The binder covered a surface of a Nickievirus DUF2284 domain-containing protein where a tyrosine-rich helical patch lay near several arginines and lysines. The structures and binding outcomes described here were all predicted, with no experimental affinity measurements behind them.

Target sequence: MIDANLRTLKVHEEHGYTMKNGMCSRCGYNELCRSQSDEVSACKAYEPVLAFQSLAGCELSFNTVRLGSAWSKRVKPGSTVALVNKAGEKLASAIVEAVRVGPRIEMIAEHAAANHLMVARKAQQPNAELTRVLRNLYGPNYLARAETMTVIYLRINE

Starting minibinder: DDEDELYEELMDLQDQAEDLVEKLYRFGGNNEKIRSKLKKKIKKLVKVLKKLRKKDPDAKNFIREFIEEFQYFFPDDVVIEFEKILD

Folding the sequences together gives this model.
Amino acid sequence: MIDANLRTLKVHEEHGYTMKNGMCSRCGYNELCRSQSDEVSACKAYEPVLAFQSLAGCELSFNTVRLGSAWSKRVKPGSTVALVNKAGEKLASAIVEAVRVGPRIEMIAEHAAANHLMVARKAQQPNAELTRVLRNLYGPNYLARAETMTVIYLRINE
Amino acid sequence: DDEDELYEELMDLQDQAEDLVEKLYRFGGNNEKIRSKLKKKIKKLVKVLKKLRKKDPDAKNFIREFIEEFQYFFPDDVVIEFEKILD
């Protein structure tokens, strides 16, 4: 359980972590926003949350990858996202520059060199190293069945 | 075999749960039918994940990533059940 100074909305589950499917409950400004409501259906400040462990490799334009295609429906170029770590801390806001979706192997081949993890470690073989990172995160059996990947290009909004 | 069938069921349930979450997002409010369907899918998903945890030593890894990615979309009682799987 995350402590009280991180994402306190977990304690207030009606807005941050409940099945209230209002836009505000999934917004990166949720705990700080004073205009939030379960009835909001459109907001220019809406900021979906992307799980992010650190900002290493994020100094310029970079990408993050997600298995599946769900993120290709949640963001588009110009969208703002919140990068939030495991402890519930918002690390930064970022602007989406591009979204790509396709077969995982092709997405890795085309985009791994610009992935923030590969940039941060100065990967010599980014395709193989990103594949190894994903295998370590998900295990070989889950990864073998995750045939689609979404690539989200970002720039830190500051 | 049983592990392959569990992974197929996992992928189907995950897709269905994500679709239901997107429907709840799009409709922007309390939709009891969609919420009820989502809870049923999540309960089945938890059962499949528990079986995979016993059969695949790597299942703990993807369960953790799954929880970290989707904790903002699931009810807290469901997140608690996912966390129990990792215990």
């Amino acid at each position: 359980m995350i402590d009280a100074n991180l994402r306190t909305l977990k304690v207030h589950e009606e807005h941050g972590y409940t099945m209230k499917n209002g836009m505000c409950s999934r917004c990166g400004y949720n705990e700080l926003c004073r205009s939030q409501s379960d009835e909001v259906s459109a907001c220019k400040a809406y900021e979906p949350v992307l799980a992010f462990q650190s900002l290493a490799g994020c100094e310029l334009s970079f990408n993050t990858v997600r298995l599946g295609s769900a993120w290709s429906k949640r963001v588009k170029p110009g969208s703002t996202v919140a990068l939030v770590n495991k402890a519930g801390e918002k690390l930064a806001s970022a602007i989406v520059e591009a979204v790509r979706v396709g077969p995982r192997i092709e997405m890795i081949a085309e985009h791994a060199a610009a992935n923030h993890l590969m940039v941060a470690r100065k990967a010599q073989q980014p395709n193989a190293e990103l594949t190894r990172v994903l295998r370590n995160l998900y295990g070989p059996n889950y990864l073998a069945r995750a045939e689609t990947m979404t690539v989200i290009y970002l720039r830190i909004n500051e | 075999d049983d592990e392959d069938e569990l992974y197929e069921e996992l992928m189907d349930l995950q897709d269905q749960a994500e679709d239901l979450v997107e429907k709840l997002y799009r409709f922007g409010g309390n939709n009891e039918k969609i919420r009820s369907k989502l809870k049923k899918k999540i309960k089945k998903l938890v059962k499949v994940l528990k079986k995979l945890r016993k059969k695949d030593p790597d299942a703990k890894n993807f369960i953790r990533e799954f929880i970290e990615e989707f904790q903002y979309f699931f009810p807290d009682d469901v997140v608690i059940e996912f966390e129990k799987i990792l215990d």

Helices 1 and 3 of the binder supplied most of the contacts. Each trial made substitutions in the template, the best design up to that point, and was compared with it.

## Trial 1: D58Y

D58Y increased predicted affinity. In binder helix 3, the aspartate had rested against target G139 and P140. The tyrosine kept both contacts and reached target Y138 as the binder shifted. A broad ring probably suited this uncharged surface better than a carboxylate did. This design became the template.

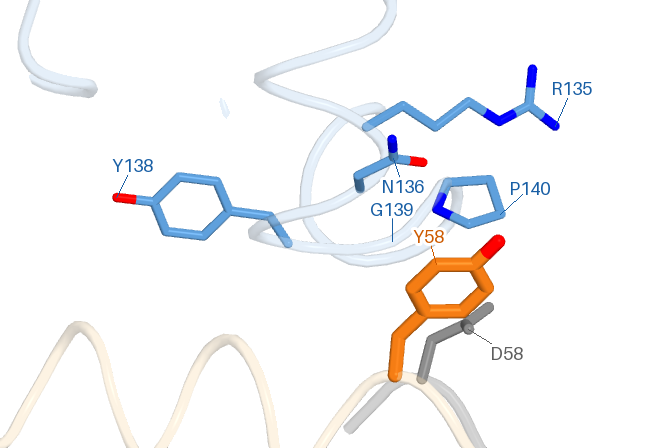
D58Y near target Y138, G139 and P140, with the old side chain gray, the new one orange and target residues blue. The close-ups each come from a single predicted structure, whose polar contacts are dashed; the description keeps to bonds found in a majority of the models.

## Trial 2: M11F

With M11F, predicted affinity increased. The helix 1 methionine had lain against target Y142 and R145, and phenylalanine extended that contact to A146. A rigid ring may have filled the site more fully than a flexible chain. F11 was carried forward.

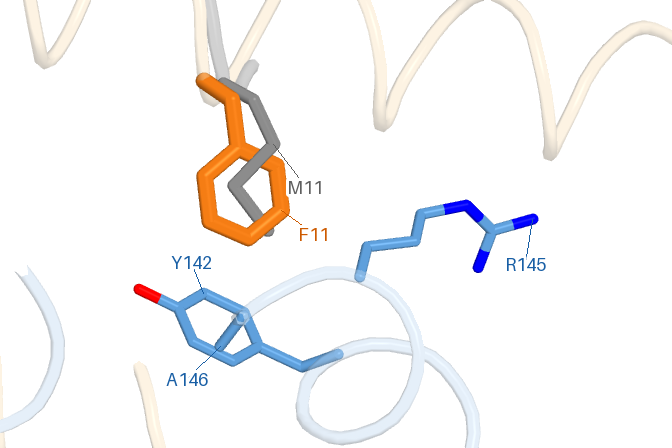
M11F beside target Y142, R145 and A146.

## Trial 3: Y25G

Y25G left predicted affinity about the same. The helix 1 tyrosine had leaned on target M23 and R26, which glycine only grazed in a shifted pose. The ring's contacts therefore seemed dispensable, though the template retained Y25.

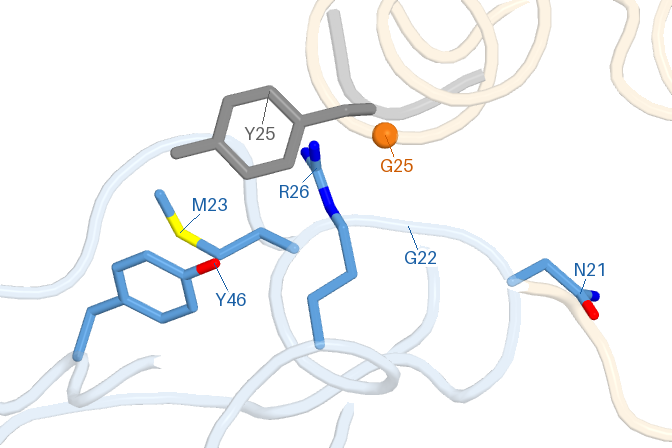
Y25G near target M23, R26 and Y46.

## Trial 4: F62P/E65R

Predicted affinity decreased sharply with F62P/E65R, both in helix 3. Proline still met target Y138 and Y142, but lacked the backbone hydrogen bond that F62 had made to target L137. R65 gained a hydrogen bond to target Y138 while bringing positive charge close to target R66. The binder shifted, and its F66 lost contact with target Y142. The pair was discarded.

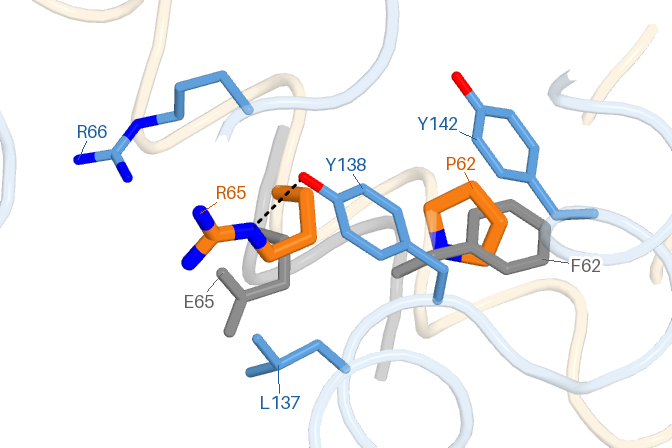
F62P/E65R among target R66, L137, Y138 and Y142.

## Trial 5: E65R

E65R alone made little difference to predicted affinity and was not kept. Like glutamate, arginine lay against target L137 and Y138, and its new hydrogen bond to Y138 may have offset repulsion from target R66. This pointed to F62P as the main cause of the previous loss, plausibly because proline both removed an aromatic ring and strained the helix.

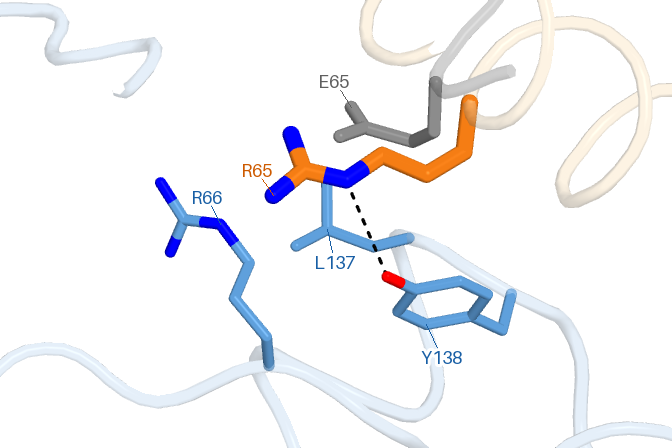
E65R beside target R66, L137 and Y138.

## Trial 6: E18N/N61R

The pair E18N/N61R increased predicted affinity. In helix 1, a salt bridge from E18 to target R74 gave way to a hydrogen bond from N18, which also contacted target A70. In helix 3, R61 preserved the hydrogen bond that asparagine had made to the backbone of target N136. The pose shifted, and neither substitution could be credited separately. Both entered the template.

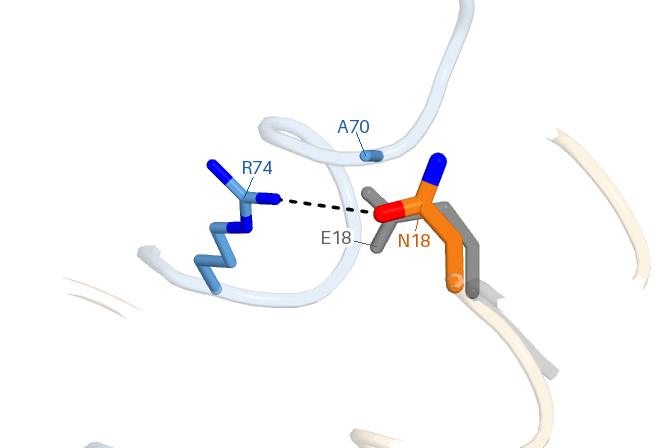
E18N next to target A70 and R74.

## Trial 7: F11H/E69K

F11H/E69K caused a large decrease in predicted affinity, and the binder could no longer be placed reliably. Histidine put a more polar ring where F11 had met target Y142, R145 and A146. Lysine reversed the charge of a helix 3 residue that had formed a salt bridge with target R74. Either could have done the damage, and both were dropped.

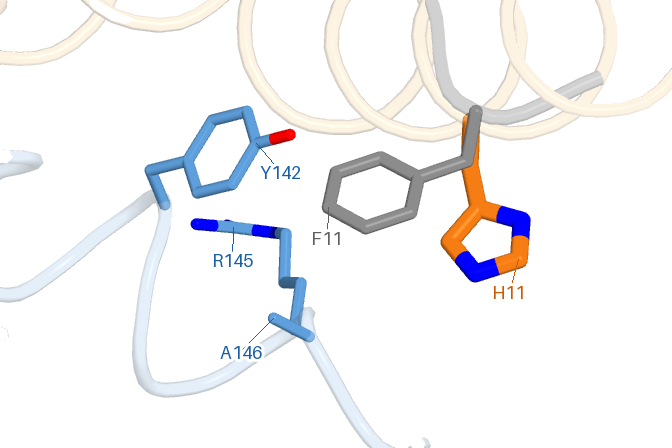
F11H overlaid on the earlier pose, with target Y142, R145 and A146.

## Trial 8: D76E

Predicted affinity was essentially unchanged by D76E. The helix 4 aspartate had no consistent partner in this template, and the longer glutamate merely brushed target T8 as the binder shifted. D76 stayed.

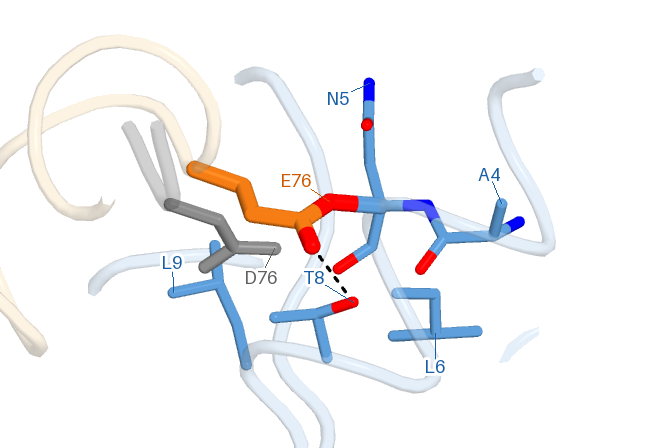
D76E near target N5, L6 and T8.

## Trial 9: L10Q/G29T

L10Q/G29T decreased predicted affinity greatly. In helix 1, glutamine still contacted target Y142, but replaced leucine's hydrophobic surface with a polar amide. In the loop after that helix, a faint contact with target N21 was exchanged for one with V40 as the pose moved. Poorer packing against Y142 was a plausible cause, although the substitutions were not separated. Neither was retained.

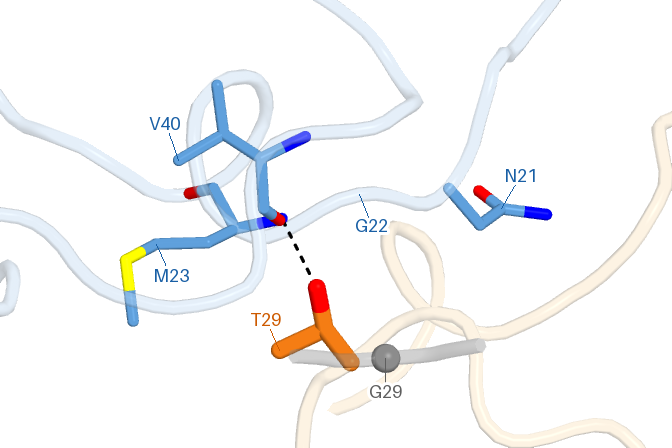
G29T near target N21, G22, M23 and V40, with the old binder overlaid on the new pose.

## Trial 10: R61Q/E69Q

Under R61Q/E69Q, predicted affinity decreased. Q61 lost the hydrogen bond to the backbone of target N136, and neutral Q69 lost the salt bridge to target R74. In the shifted pose, binder F73 also left R74. A new salt bridge from binder E22 to target K73 apparently did not compensate, and the template stood.

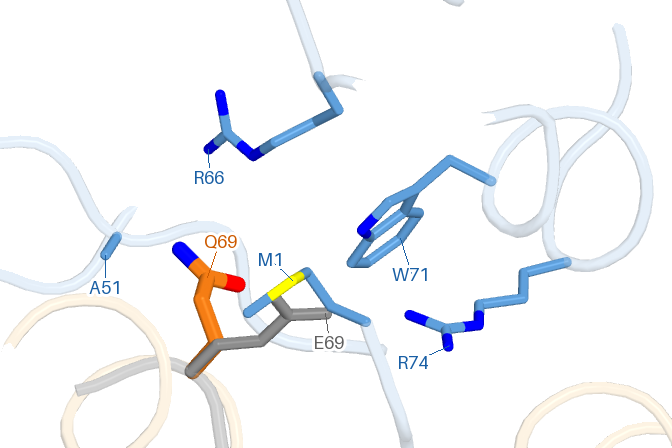
E69Q with target A51, R66, W71 and R74.

## Trial 11: D56Y

A steep decrease in predicted affinity followed D56Y, which left no dependable binding pose and was rejected. This loop aspartate had made only marginal contact with target N141 in the template, so the contacts did not explain the loss. A bulky ring may have crowded the site or disturbed the loop.

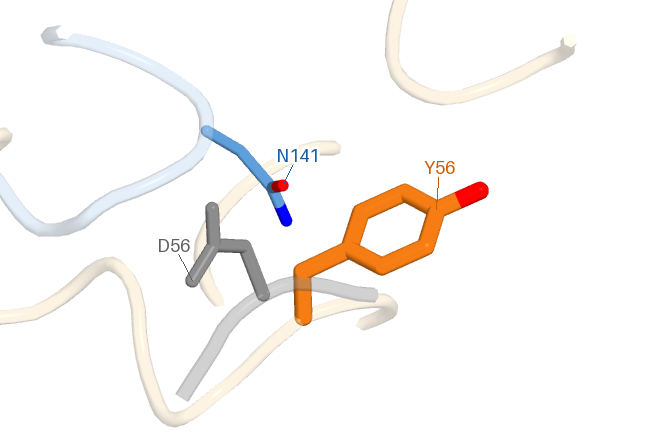
D56Y overlaid on the earlier pose, beside target N141.

## Trial 12: R61P

R61P sharply decreased predicted affinity, and the binder's placement became uncertain. Proline could not donate the hydrogen bond that arginine had made to the backbone of target N136, and it probably distorted helix 3 as well. R61 remained.

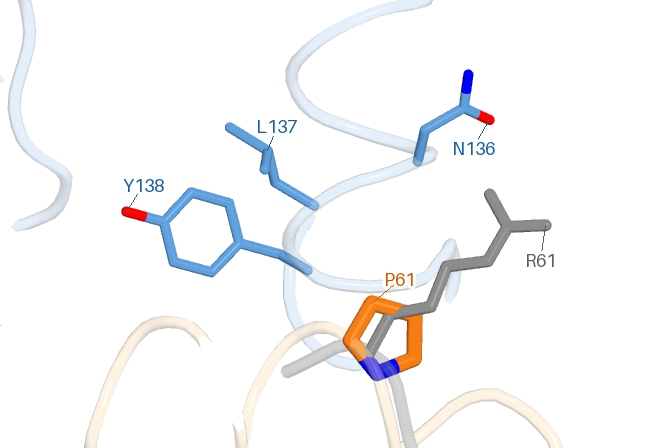
R61P near target N136, L137 and Y138.

## Trial 13: G29P

With G29P, predicted affinity held roughly steady. Glycine had scarcely reached target N21, whereas proline settled against N21 and G22, and binder E68 gained a salt bridge to target K86. The loop seemed to tolerate proline, but the added contacts brought no clear benefit, and G29 stayed in the template.

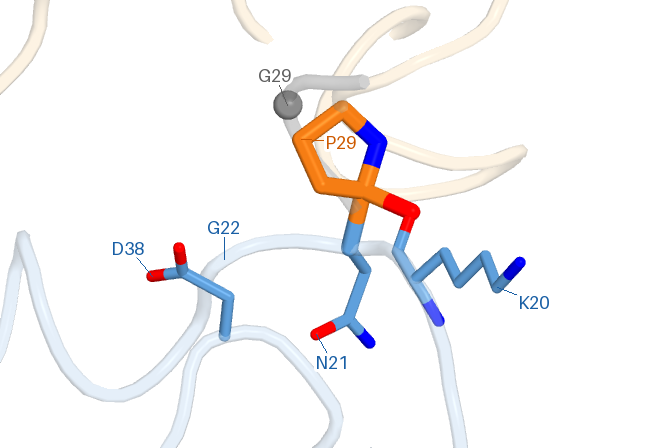
G29P beside target N21 and G22.

## Trial 14: Y7Q

Y7Q brought a large decrease in predicted affinity, with no trustworthy pose. The helix 1 tyrosine had spanned target N141, Y142 and R145. Glutamine presumably could not replace the broad, flat surface of that ring, and Y7 was kept.

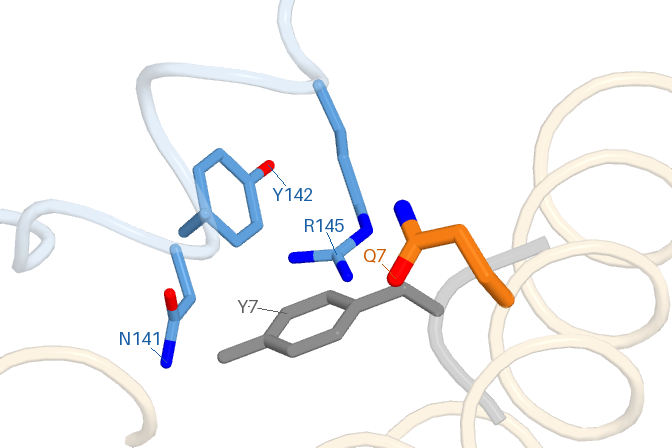
Y7Q overlaid on the earlier pose, with target N141, Y142 and R145.

## Trial 15: E22D/G29V

Predicted affinity increased with E22D/G29V. In helix 1, E22 had only skimmed target R74, while the shorter aspartate formed a salt bridge with it in a shifted pose. V29 made a backbone hydrogen bond to target S35, and binder Y72 gained a hydrogen bond to the backbone of target N85. The gain could not be assigned to either substitution alone, and both were kept.

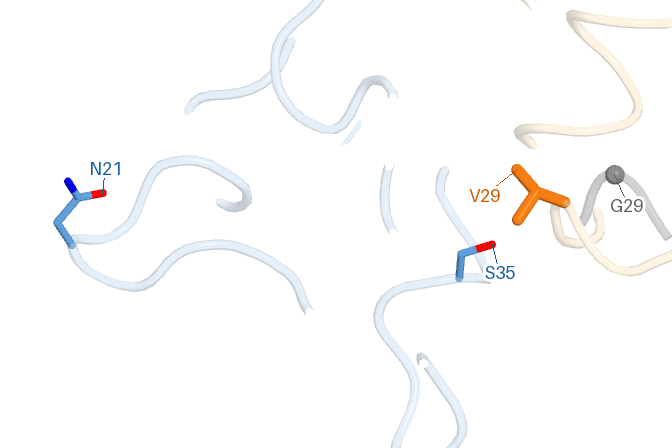
G29V near target N21 and S35.

## The resulting design

The best design combined M11F, E18N, E22D, G29V, D58Y and N61R. Its predicted affinity was far higher than that of the starting binder, and its interface was modelled with confidence.

Final sequence: DDEDELYEELFDLQDQANDLVDKLYRFGVNNEKIRSKLKKKIKKLVKVLKKLRKKDPYAKRFIREFIEEFQYFFPDDVVIEFEKILD

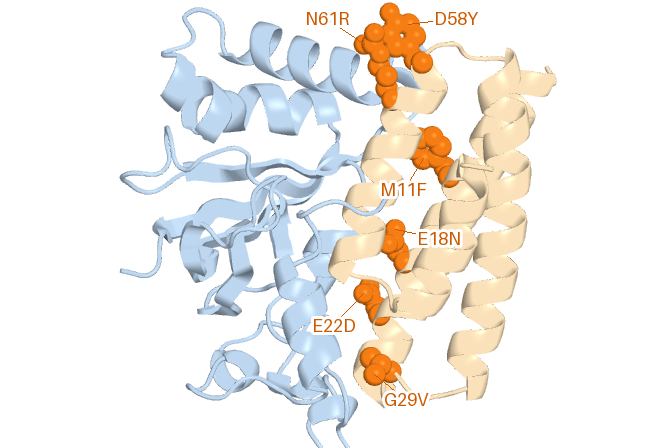
The final complex, with the target pale blue, the binder pale orange and side chains differing from the start as orange spheres.

## What the target wanted

The predictions favored aromatic and hydrophobic side chains over the target stretch from Y138 to A146. Binder Y7, F11 and Y58 had the clearest support, with L10 and F62 also lying against target Y142. Around target R74, the favored arrangement was polar and acidic, with binder N18, D22 and E69. At binder position 61, it was a donor able to reach the backbone of target N136, and at position 56, aspartate rather than tyrosine.

The predictions argued against proline at binder positions 61 and 62 and glutamine at 7. Paired substitutions also cautioned, less conclusively, against polar residues at 10 and 11 and against losing the negative charge at 69. Positions 25, 29, 65 and 76 each tolerated change.